# Substitutions in an antibody Fv against a DUF2442 protein

The target was a bacterial DUF2442 domain-containing protein.

Target sequence: MVNVISAEPFGDYRLRIQLSDGRKGLFDVSPYLDKGIFHELREPNYFRRVTVAFGGVAWPHEQDFSVSVLYVIRQDKRRRK

Starting Fv, with heavy (HC) and light (LC) chains each numbered sequentially: VH: QVQLVQSGAEVKKPGSSVKVSCKASGGNFNQGIYSWVRQAPGQGLEWMGSIIPEFDEINYAQKFQGRVTITADESTSTAYMELSSLRSEDTAVYYCARQDGDYIIHWGQGTLVTVSS VL: DIQMTQSPSSVSASVGDRVTITCRASQGIFASLNWYQQKPGKAPKLLIYAASSLASGVPSRFSGSGSGTDFTLTISSLQPEDFATYYCQQGRSGTTFGQGTKVEIK

Backbone model:
């Protein structure tokens, strides 16, 4: 089972994600910023409050992305498979 | 604490190229975002482009697309910016900088590049 | 590319004056706007990030406000060491600087 083990802001409304299997990638949140409760993520100081939760990522006011988000992350050059 | 040390000043002829280096220390080089920003004498700051070495993601300002090449060498913790087809208008101080997310807190000392015939 | 327009281009002020500098983005950038101070011969220094958050070690007389397209940097009581050029920079999509505002002591 693959889970998110770290997530941190990385510019341009992106997250640097590390997975339990050693993969690393960038996830772009910007397509979601116009959708419902995700509007709040536009605020950079709030965006920074992302944490790992239940194998994915979450913010304090219940915005979240499941591990299925991982299907679209851009992997680092050392782990491109 | 991150420190950025750039290569020394250069004098170039029009039509030639220049490659400026930026050696990083005090952090994880591969996980950084490195930008190049220039400043012509008496002028403002002008972003040229950036690289994310971990993902080999390179972005160029539209003005410099086709003339600038930004690279990184993980083994030496060094970023590079090469500007080709130099003109007198390219005379400037060239800064490398490291971002913390969407803002810059670490700047190199700057490299003066003078283009004169 | 997102264009950043600063106003004024320069301001002449006395120690103790309140100085206000504005920055306008050509399209919405939420609160992804940063302010830098640059003194002659030196690299820029971060003052404000995320429109209103004070960078570490920056005096409280500096403040930032705004969201969307219109932003303001305020120096509540100008000091001799605040004589410098100030730049805004958008961080929503890539990086773009304003043209700068020179603050001169009268």
């Amino acid at each position: 089972m693959v889970n998110v083990i770290s997530a941190e802001p990385f510019g341009d409304y992106r997250l640097r994600i590390q997975l339990s299997d050693g993969r690393k990638g960038l996830f772009d949140v910007s397509p979601y910023l116009d959708k419902g409760i995700f509007h709040e993520l536009r605020e950079p100081n709030y965006f920074r409050r992302v944490t790992v939760a239940f194998g994915g990522v979450a913010w304090p006011h219940e915005q979240d992305f499941s591990v299925s988000v991982l299907y679209v992350i851009r992997q680092d050059k050392r782990r491109r498979k | 604490q991150v420190q950025l040390v750039q290569s020394g000043a250069e004098v170039k002829k029009p039509g030639s190229s220049v490659k400026v280096s930026c050696k990083a220390s005090g952090g994880n080089f591969n996980q950084g975002i490195y930008s190049w920003v220039r400043q012509a004498p008496g002028q403002g700051l002008e972003w040229m482009g950036s690289i994310i070495p971990e993902f080999d993601e390179i972005n160029y300002a539209q003005k410099f697309q086709g003339r600038v090449t930004i690279t990184a060498d993980e083994s030496t913790s060094t970023a590079y910016m090469e500007l080709s087809s130099l003109r007198s208008e390219d005379t400037a101080v060239y800064y490398c900088a490291r971002q913390d997310g969407d803002y810059i807190i670490h700047w190199g000392q700057g490299t003066l590049v003078t283009v004169s015939s | 590319d997102i264009q950043m327009t600063q106003s004024p281009s320069s301001v002449s002020a006395s120690v103790g004056d309140r100085v206000t500098i504005t920055c306008r983005a050509s399209q919405g950038i939420f609160a992804s706007l940063n302010w830098y101070q640059q003194k002659p011969g030196k690299a820029p220094k971060l003052l404000i990030y995320a429109a209103s958050s004070l960078a570490s070690g920056v005096p409280s007389r500096f403040s930032g406000s705004g969201s969307g397209t219109d932003f303001t940097l305020t120096i509540s009581s100008l000091q001799p060491e605040d004589f410098a050029t100030y730049y805004c920079q958008q961080g929503r999509s890539g990086t773009t600087f304003g043209q700068g505002t020179k603050v001169e002591i009268k």

All structures and binding effects were computed, not measured.

## Round 1: HC Ile33Trp + Ile52Tyr

Both isoleucines packed against the target's Phe10. I would call this pair a heavy loser for predicted binding, and the parent sequence was retained. No reliable binding pose emerged, perhaps because two aromatic rings could not fit there.

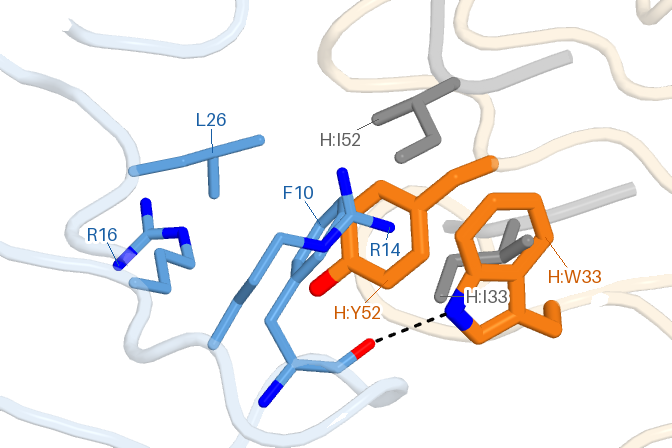
HC Ile33Trp + Ile52Tyr near target Phe10, with old side chains gray, new ones orange and target residues blue. In every panel, a dashed line is a polar contact in that particular model; a bond that most other predictions lack is treated as absent in the text.

## Round 2: HC Glu57Thr + LC Gly94Leu + Thr95Pro

HC Glu57 formed salt bridges with target Arg14 and Arg74, the LC Gly94 backbone hydrogen-bonded to target Asp12, and LC Thr95 had no stable contact. Predicted binding worsened sharply, and the set was discarded. The complex could not be modelled confidently; lost charge pairing or a stiffened CDR-L3 may have contributed.

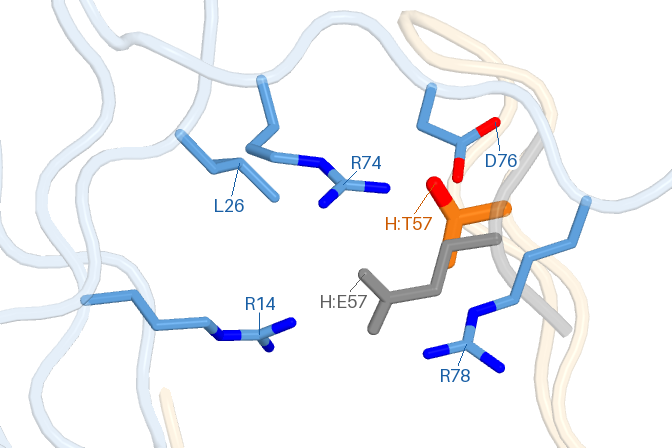
HC Glu57Thr with target Arg14 and Arg74.

## Round 3: HC Gly32Ala + Tyr103Lys + LC Gly91Ser

The original residues only grazed target Phe10, Arg48 and Asp12, respectively. The combination was predicted to benefit binding and became the parent sequence. HC Ala32 and LC Ser91 remained marginal, while HC Lys103 brought a like charge near Arg48, so the contacts did not explain the gain.

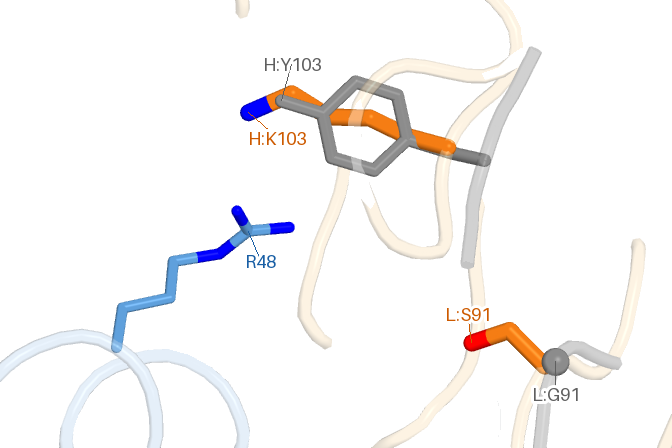
HC Tyr103Lys + LC Gly91Ser with target Arg48.

## Round 4: HC Gln99Lys + LC Ile29Val

Neither original residue made a persistent target contact. With these substitutions, predicted affinity rose, and both were carried forward. LC Val29 stayed clear, but HC Lys99 formed a salt bridge with target Asp12, plausibly the main benefit. New backbone hydrogen bonds linked HC Gly101 to target Gly11 and LC Ala31 to target Tyr13, while bonds from LC Ser32 and Gly94 disappeared.

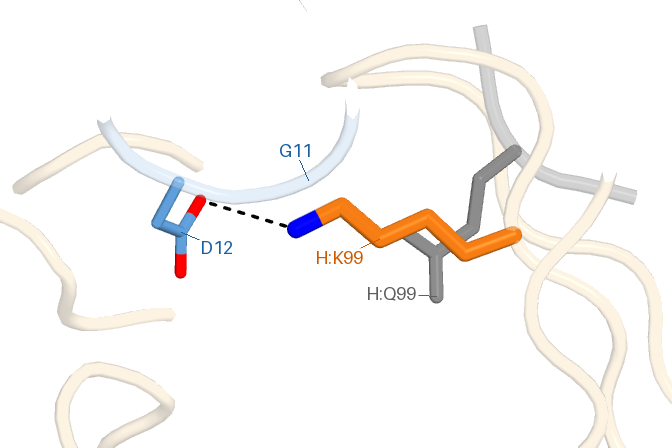
HC Gln99Lys with target Gly11 and Asp12.

## Round 5: HC Ala32Val + Glu57Met + LC Ser91Tyr

HC Ala32 brushed target Phe10, HC Glu57 paired with Arg14, and LC Ser91 now hydrogen-bonded to Asp12. The set was computed to be unfavorable for binding and was dropped. HC Val32 remained peripheral, HC Met57 lay against target Leu26, and LC Tyr91 against Asp12. Trading polar bonds for packing probably suited these charged partners poorly, although LC Arg92 gained a salt bridge to Asp12.

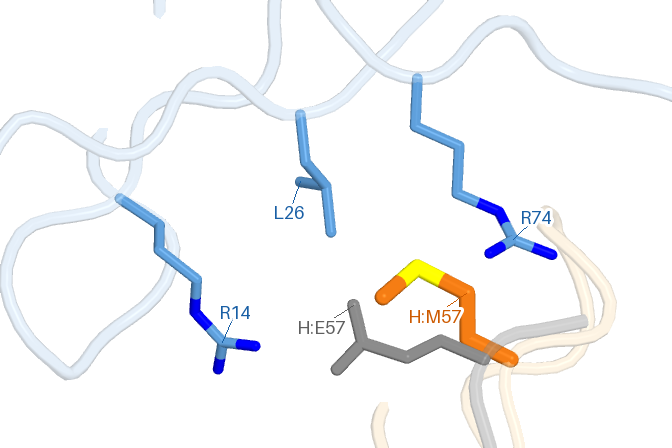
HC Glu57Met with target Arg14, Leu26 and Arg74.

## Round 6: HC Lys99Asn + Asp102Phe

HC Lys99 paired with target Asp12, while HC Asp102 paired with Arg48 and rested on Pro9. I would judge this pair a loser for modelled binding, and it was not kept. HC Asn99 had no lasting contact, and HC Phe102 packed against target Tyr13, Pro44 and Phe47. That hydrophobic packing apparently could not offset two lost salt bridges and the loss of the Gly11 backbone bond.

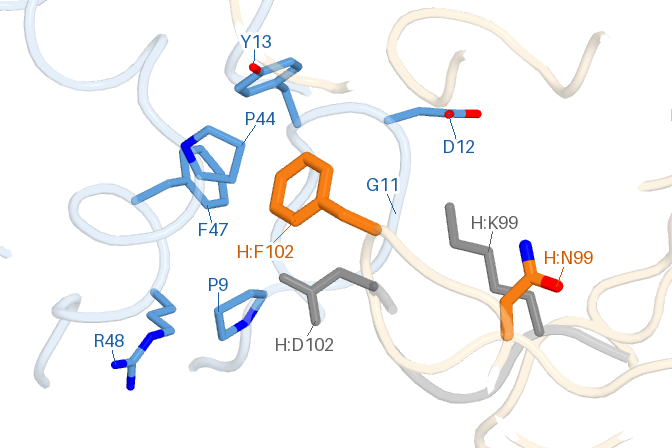
HC Lys99Asn + Asp102Phe with target Asp12, Tyr13, Pro44, Phe47 and Arg48.

## Round 7: HC Ala32Glu + LC Phe30Asp

HC Ala32 skimmed target Phe10, and LC Phe30 packed against Tyr13, Leu33 and Arg42. Predicted binding deteriorated greatly, leaving the parent sequence in place. The pose shifted, HC Glu32 found no partner, and LC Asp30 formed a salt bridge with Arg42 but left Tyr13 and Leu33. A carboxylate was probably a poor cover for this largely nonpolar patch.

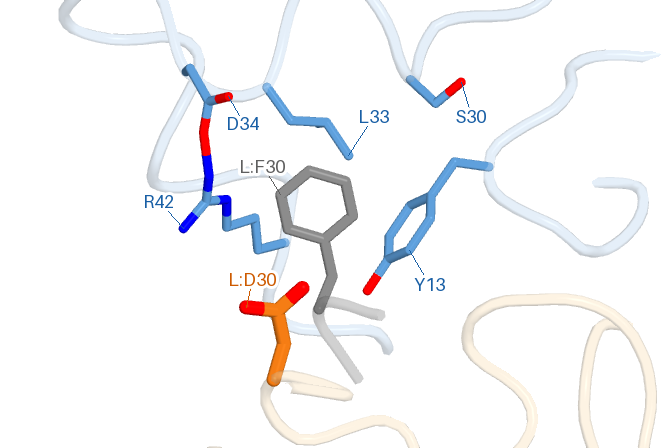
LC Phe30Asp with target Tyr13, Leu33 and Arg42.

## Round 8: HC Pro53Leu + Asp56Gly

HC Pro53 lightly touched target Lys77, and HC Asp56 formed a salt bridge with Arg80. Relative to the parent sequence, the pair was likely very detrimental to predicted binding and was rejected. Neither replacement engaged the target steadily. Besides removing a charge pair, losing proline and gaining glycine may have loosened CDR-H2.

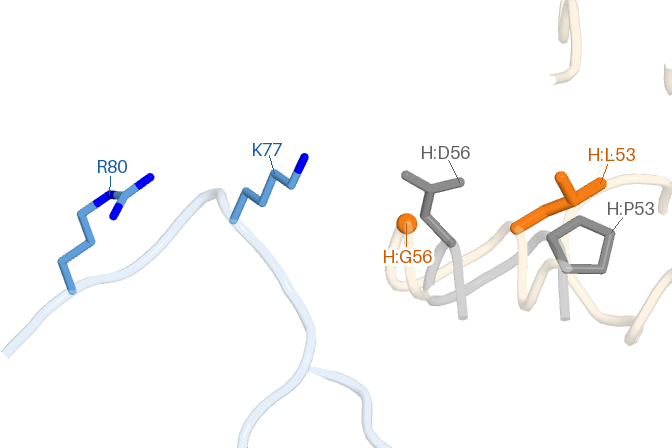
HC Pro53Leu + Asp56Gly with target Lys77 and Arg80.

## Round 9: HC Phe55Leu + LC Ser91Asp

HC Phe55 nestled among target Lys24, Gly25, Leu26, Gln75 and Asp76, its backbone bonding to Arg74 and Arg80. LC Ser91 hydrogen-bonded to target Asp12. With both replaced, expected affinity fell steeply, and the parent sequence stood. No dependable pose was obtained. Leucine may have underfilled the ring's site, and aspartate may have repelled Asp12.

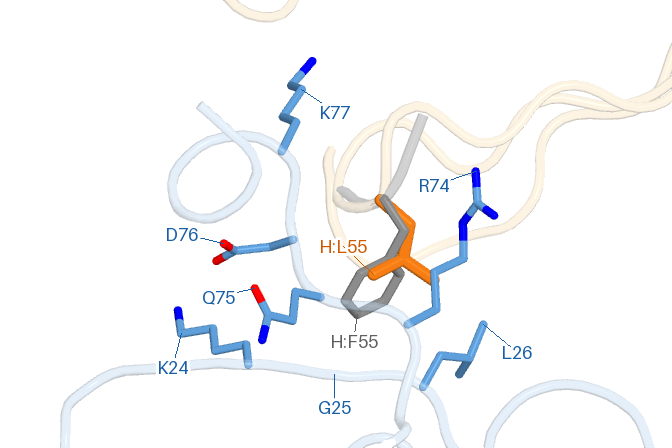
HC Phe55Leu, laid onto the parent pose, with target Lys24, Gly25, Leu26, Gln75 and Asp76.

## Round 10: HC Ile52Val + LC Thr95Ser

HC Ile52 packed against target Phe10, while LC Thr95 had no regular contact. The pair was favorable for predicted binding and entered the parent sequence. HC Val52 still met Phe10, and LC Ser95 stayed free. Unchanged contacts left the gain unexplained, though a preference for compact residues beside Phe10 would also fit round 1.

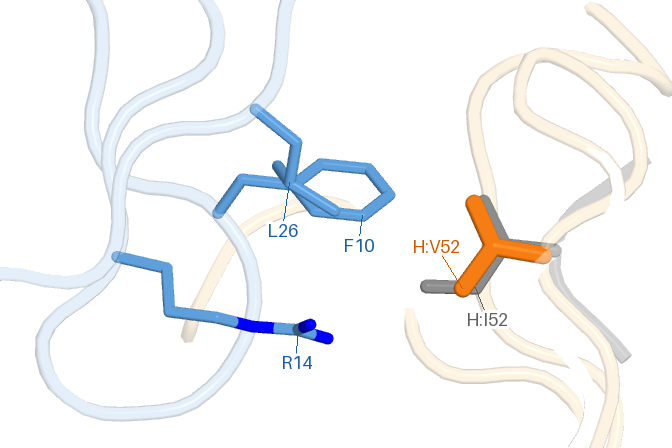
HC Ile52Val with target Phe10, Arg14 and Leu26.

## Round 11: HC Phe55Ala + Glu57Tyr

HC Phe55 lay between target residues 24–26 and 74–76, and HC Glu57 paired with Arg14 and leaned on Arg74. I would rate this pair a severe loser for computed binding, and it was set aside. HC Ala55 lost its contacts, HC Tyr57 only grazed target Arg78, and the pose moved, separating HC Val52 from Phe10. Removing both ring and charge probably unanchored CDR-H2.

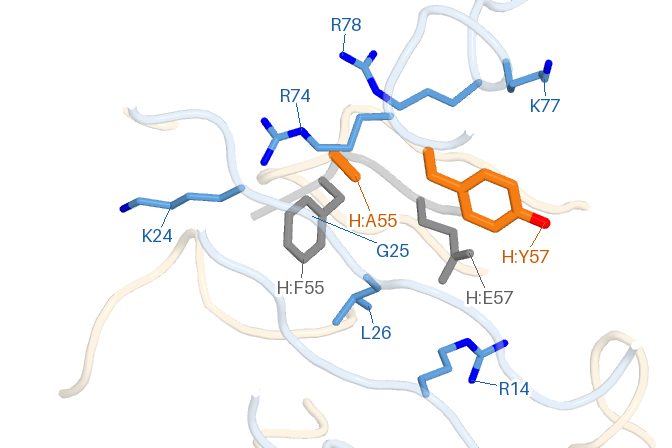
HC Phe55Ala + Glu57Tyr with target Arg14, Leu26, Arg74 and Arg78.

## Round 12: LC Val29Met + Ser32Lys

LC Val29 brushed target Tyr13, and LC Ser32 hydrogen-bonded to Asp12. Modelled binding worsened substantially, and neither substitution was retained. LC Met29 made no stable contact, while LC Lys32 reached target Asp28 through a salt bridge and Ser30 through a hydrogen bond. The longer side chains may have disturbed their neighbours, since LC Phe30 left Tyr13 and HC Gly101 lost its bond to Gly11.

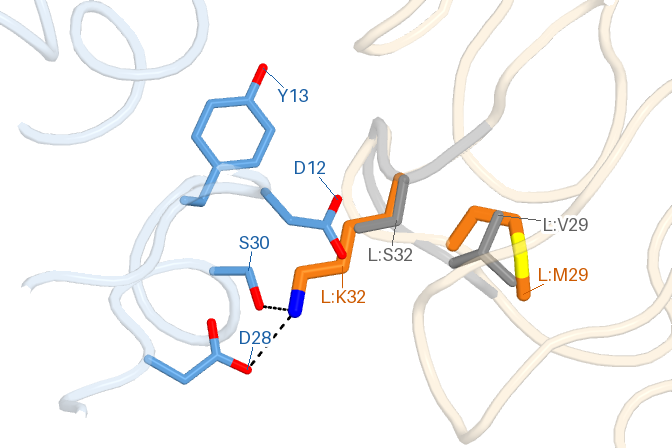
LC Val29Met + Ser32Lys, with the old binder laid onto the new pose, near target Asp12, Tyr13, Asp28 and Ser30.

## Round 13: HC Lys103Glu + LC Phe30Leu + Ser32Thr

HC Lys103 lay against target Arg48, LC Phe30 covered Tyr13, Leu33 and Arg42, and LC Ser32 bonded to Asp12. The set was predicted to be strongly detrimental to binding and was abandoned. Despite its complementary charge, HC Glu103 scarcely reached Arg48, and HC Asp102 lost its salt bridge there. LC Leu30 made only glancing contacts, and LC Thr32 exchanged Asp12 for packing on Tyr13. These losses may have compounded one another.

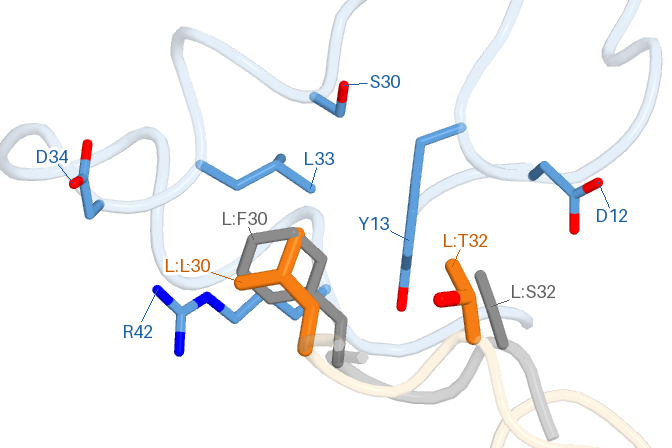
LC Phe30Leu + Ser32Thr with target Asp12, Tyr13, Leu33 and Arg42.

## Round 14: HC Asn30Asp + Asp56Tyr + LC Phe30Ile

HC Asn30 had no steady partner, HC Asp56 now rested on target Lys77, and LC Phe30 covered Tyr13, Leu33 and Arg42. With these substitutions, predicted affinity roughly held, and the parent sequence was kept. HC Asp30 remained free, HC Tyr56 packed on target Arg80, and LC Ile30 retained Leu33 and Arg42. New contacts from HC Glu54 to target Lys24 and LC Tyr49 to target Pro44 and Arg48 may have compensated for leaving Tyr13.

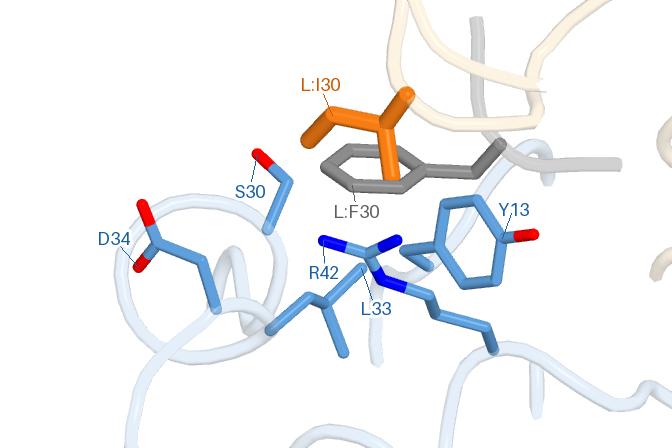
LC Phe30Ile with target Tyr13, Leu33 and Arg42.

## Round 15: HC Asn30Tyr + LC Ser91Ala

HC Asn30 lacked a stable contact, and LC Ser91 hydrogen-bonded to target Asp12. The pair was highly unfavorable for predicted binding and was not adopted. HC Tyr30 gained hydrogen bonds to target Asp76 and Arg78, but LC Ala91 hardly touched Asp12, and HC Lys103 no longer packed on Arg48. The missing hydroxyl was a plausible cause, though it was not tested alone.

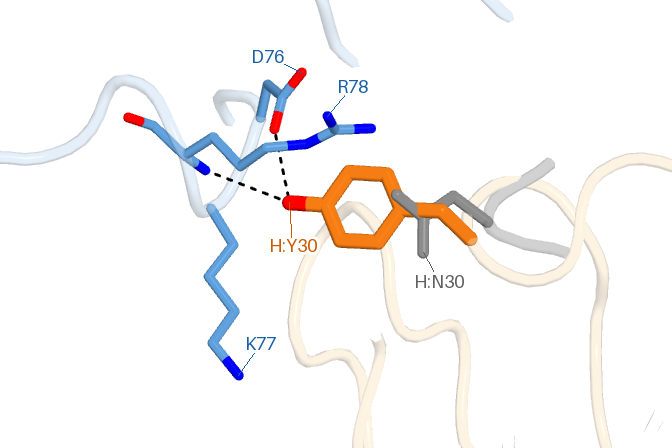
HC Asn30Tyr with target Asp76, Lys77 and Arg78.

## The final design and the target's preferences

The best design, from round 10, carried HC Gly32Ala + Ile52Val + Gln99Lys + Tyr103Lys and LC Ile29Val + Gly91Ser + Thr95Ser. Its interface was confidently modelled, and its predicted binding far exceeded that of the starting Fv.

Final sequence: VH: QVQLVQSGAEVKKPGSSVKVSCKASGGNFNQAIYSWVRQAPGQGLEWMGSIVPEFDEINYAQKFQGRVTITADESTSTAYMELSSLRSEDTAVYYCARKDGDKIIHWGQGTLVTVSS VL: DIQMTQSPSSVSASVGDRVTITCRASQGVFASLNWYQQKPGKAPKLLIYAASSLASGVPSRFSGSGSGTDFTLTISSLQPEDFATYYCQQSRSGSTFGQGTKVEIK

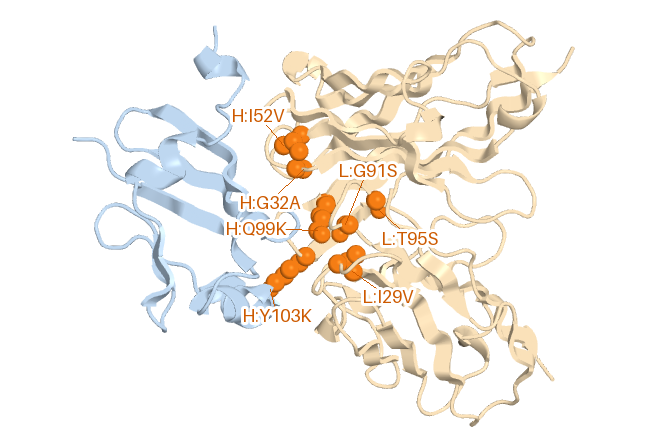
The final complex, with the target pale blue, the binder pale orange and side chains differing from the start as orange spheres.

Because substitutions always came in groups, preferences at single positions remained inferences. The predictions favored phenylalanine at HC 55, between target residues 24–26 and 74–76, and compact aliphatic residues at HC 33 and 52 against Phe10. Acidic side chains at HC 54, 57 and 102 complemented target Arg16, Arg14 and Arg48. Target Asp12 was best served by lysine at HC 99 and serines at LC 32 and 91. The Tyr13, Leu33 and Arg42 patch suited phenylalanine at LC 30, with isoleucine tolerated in one combination.

The predictions argued against crowding Phe10, shrinking HC Phe55, loosening CDR-H2, charging LC 30, or surrendering the polar bonds to Asp12, Arg14 and Arg48, even when new contacts appeared in exchange.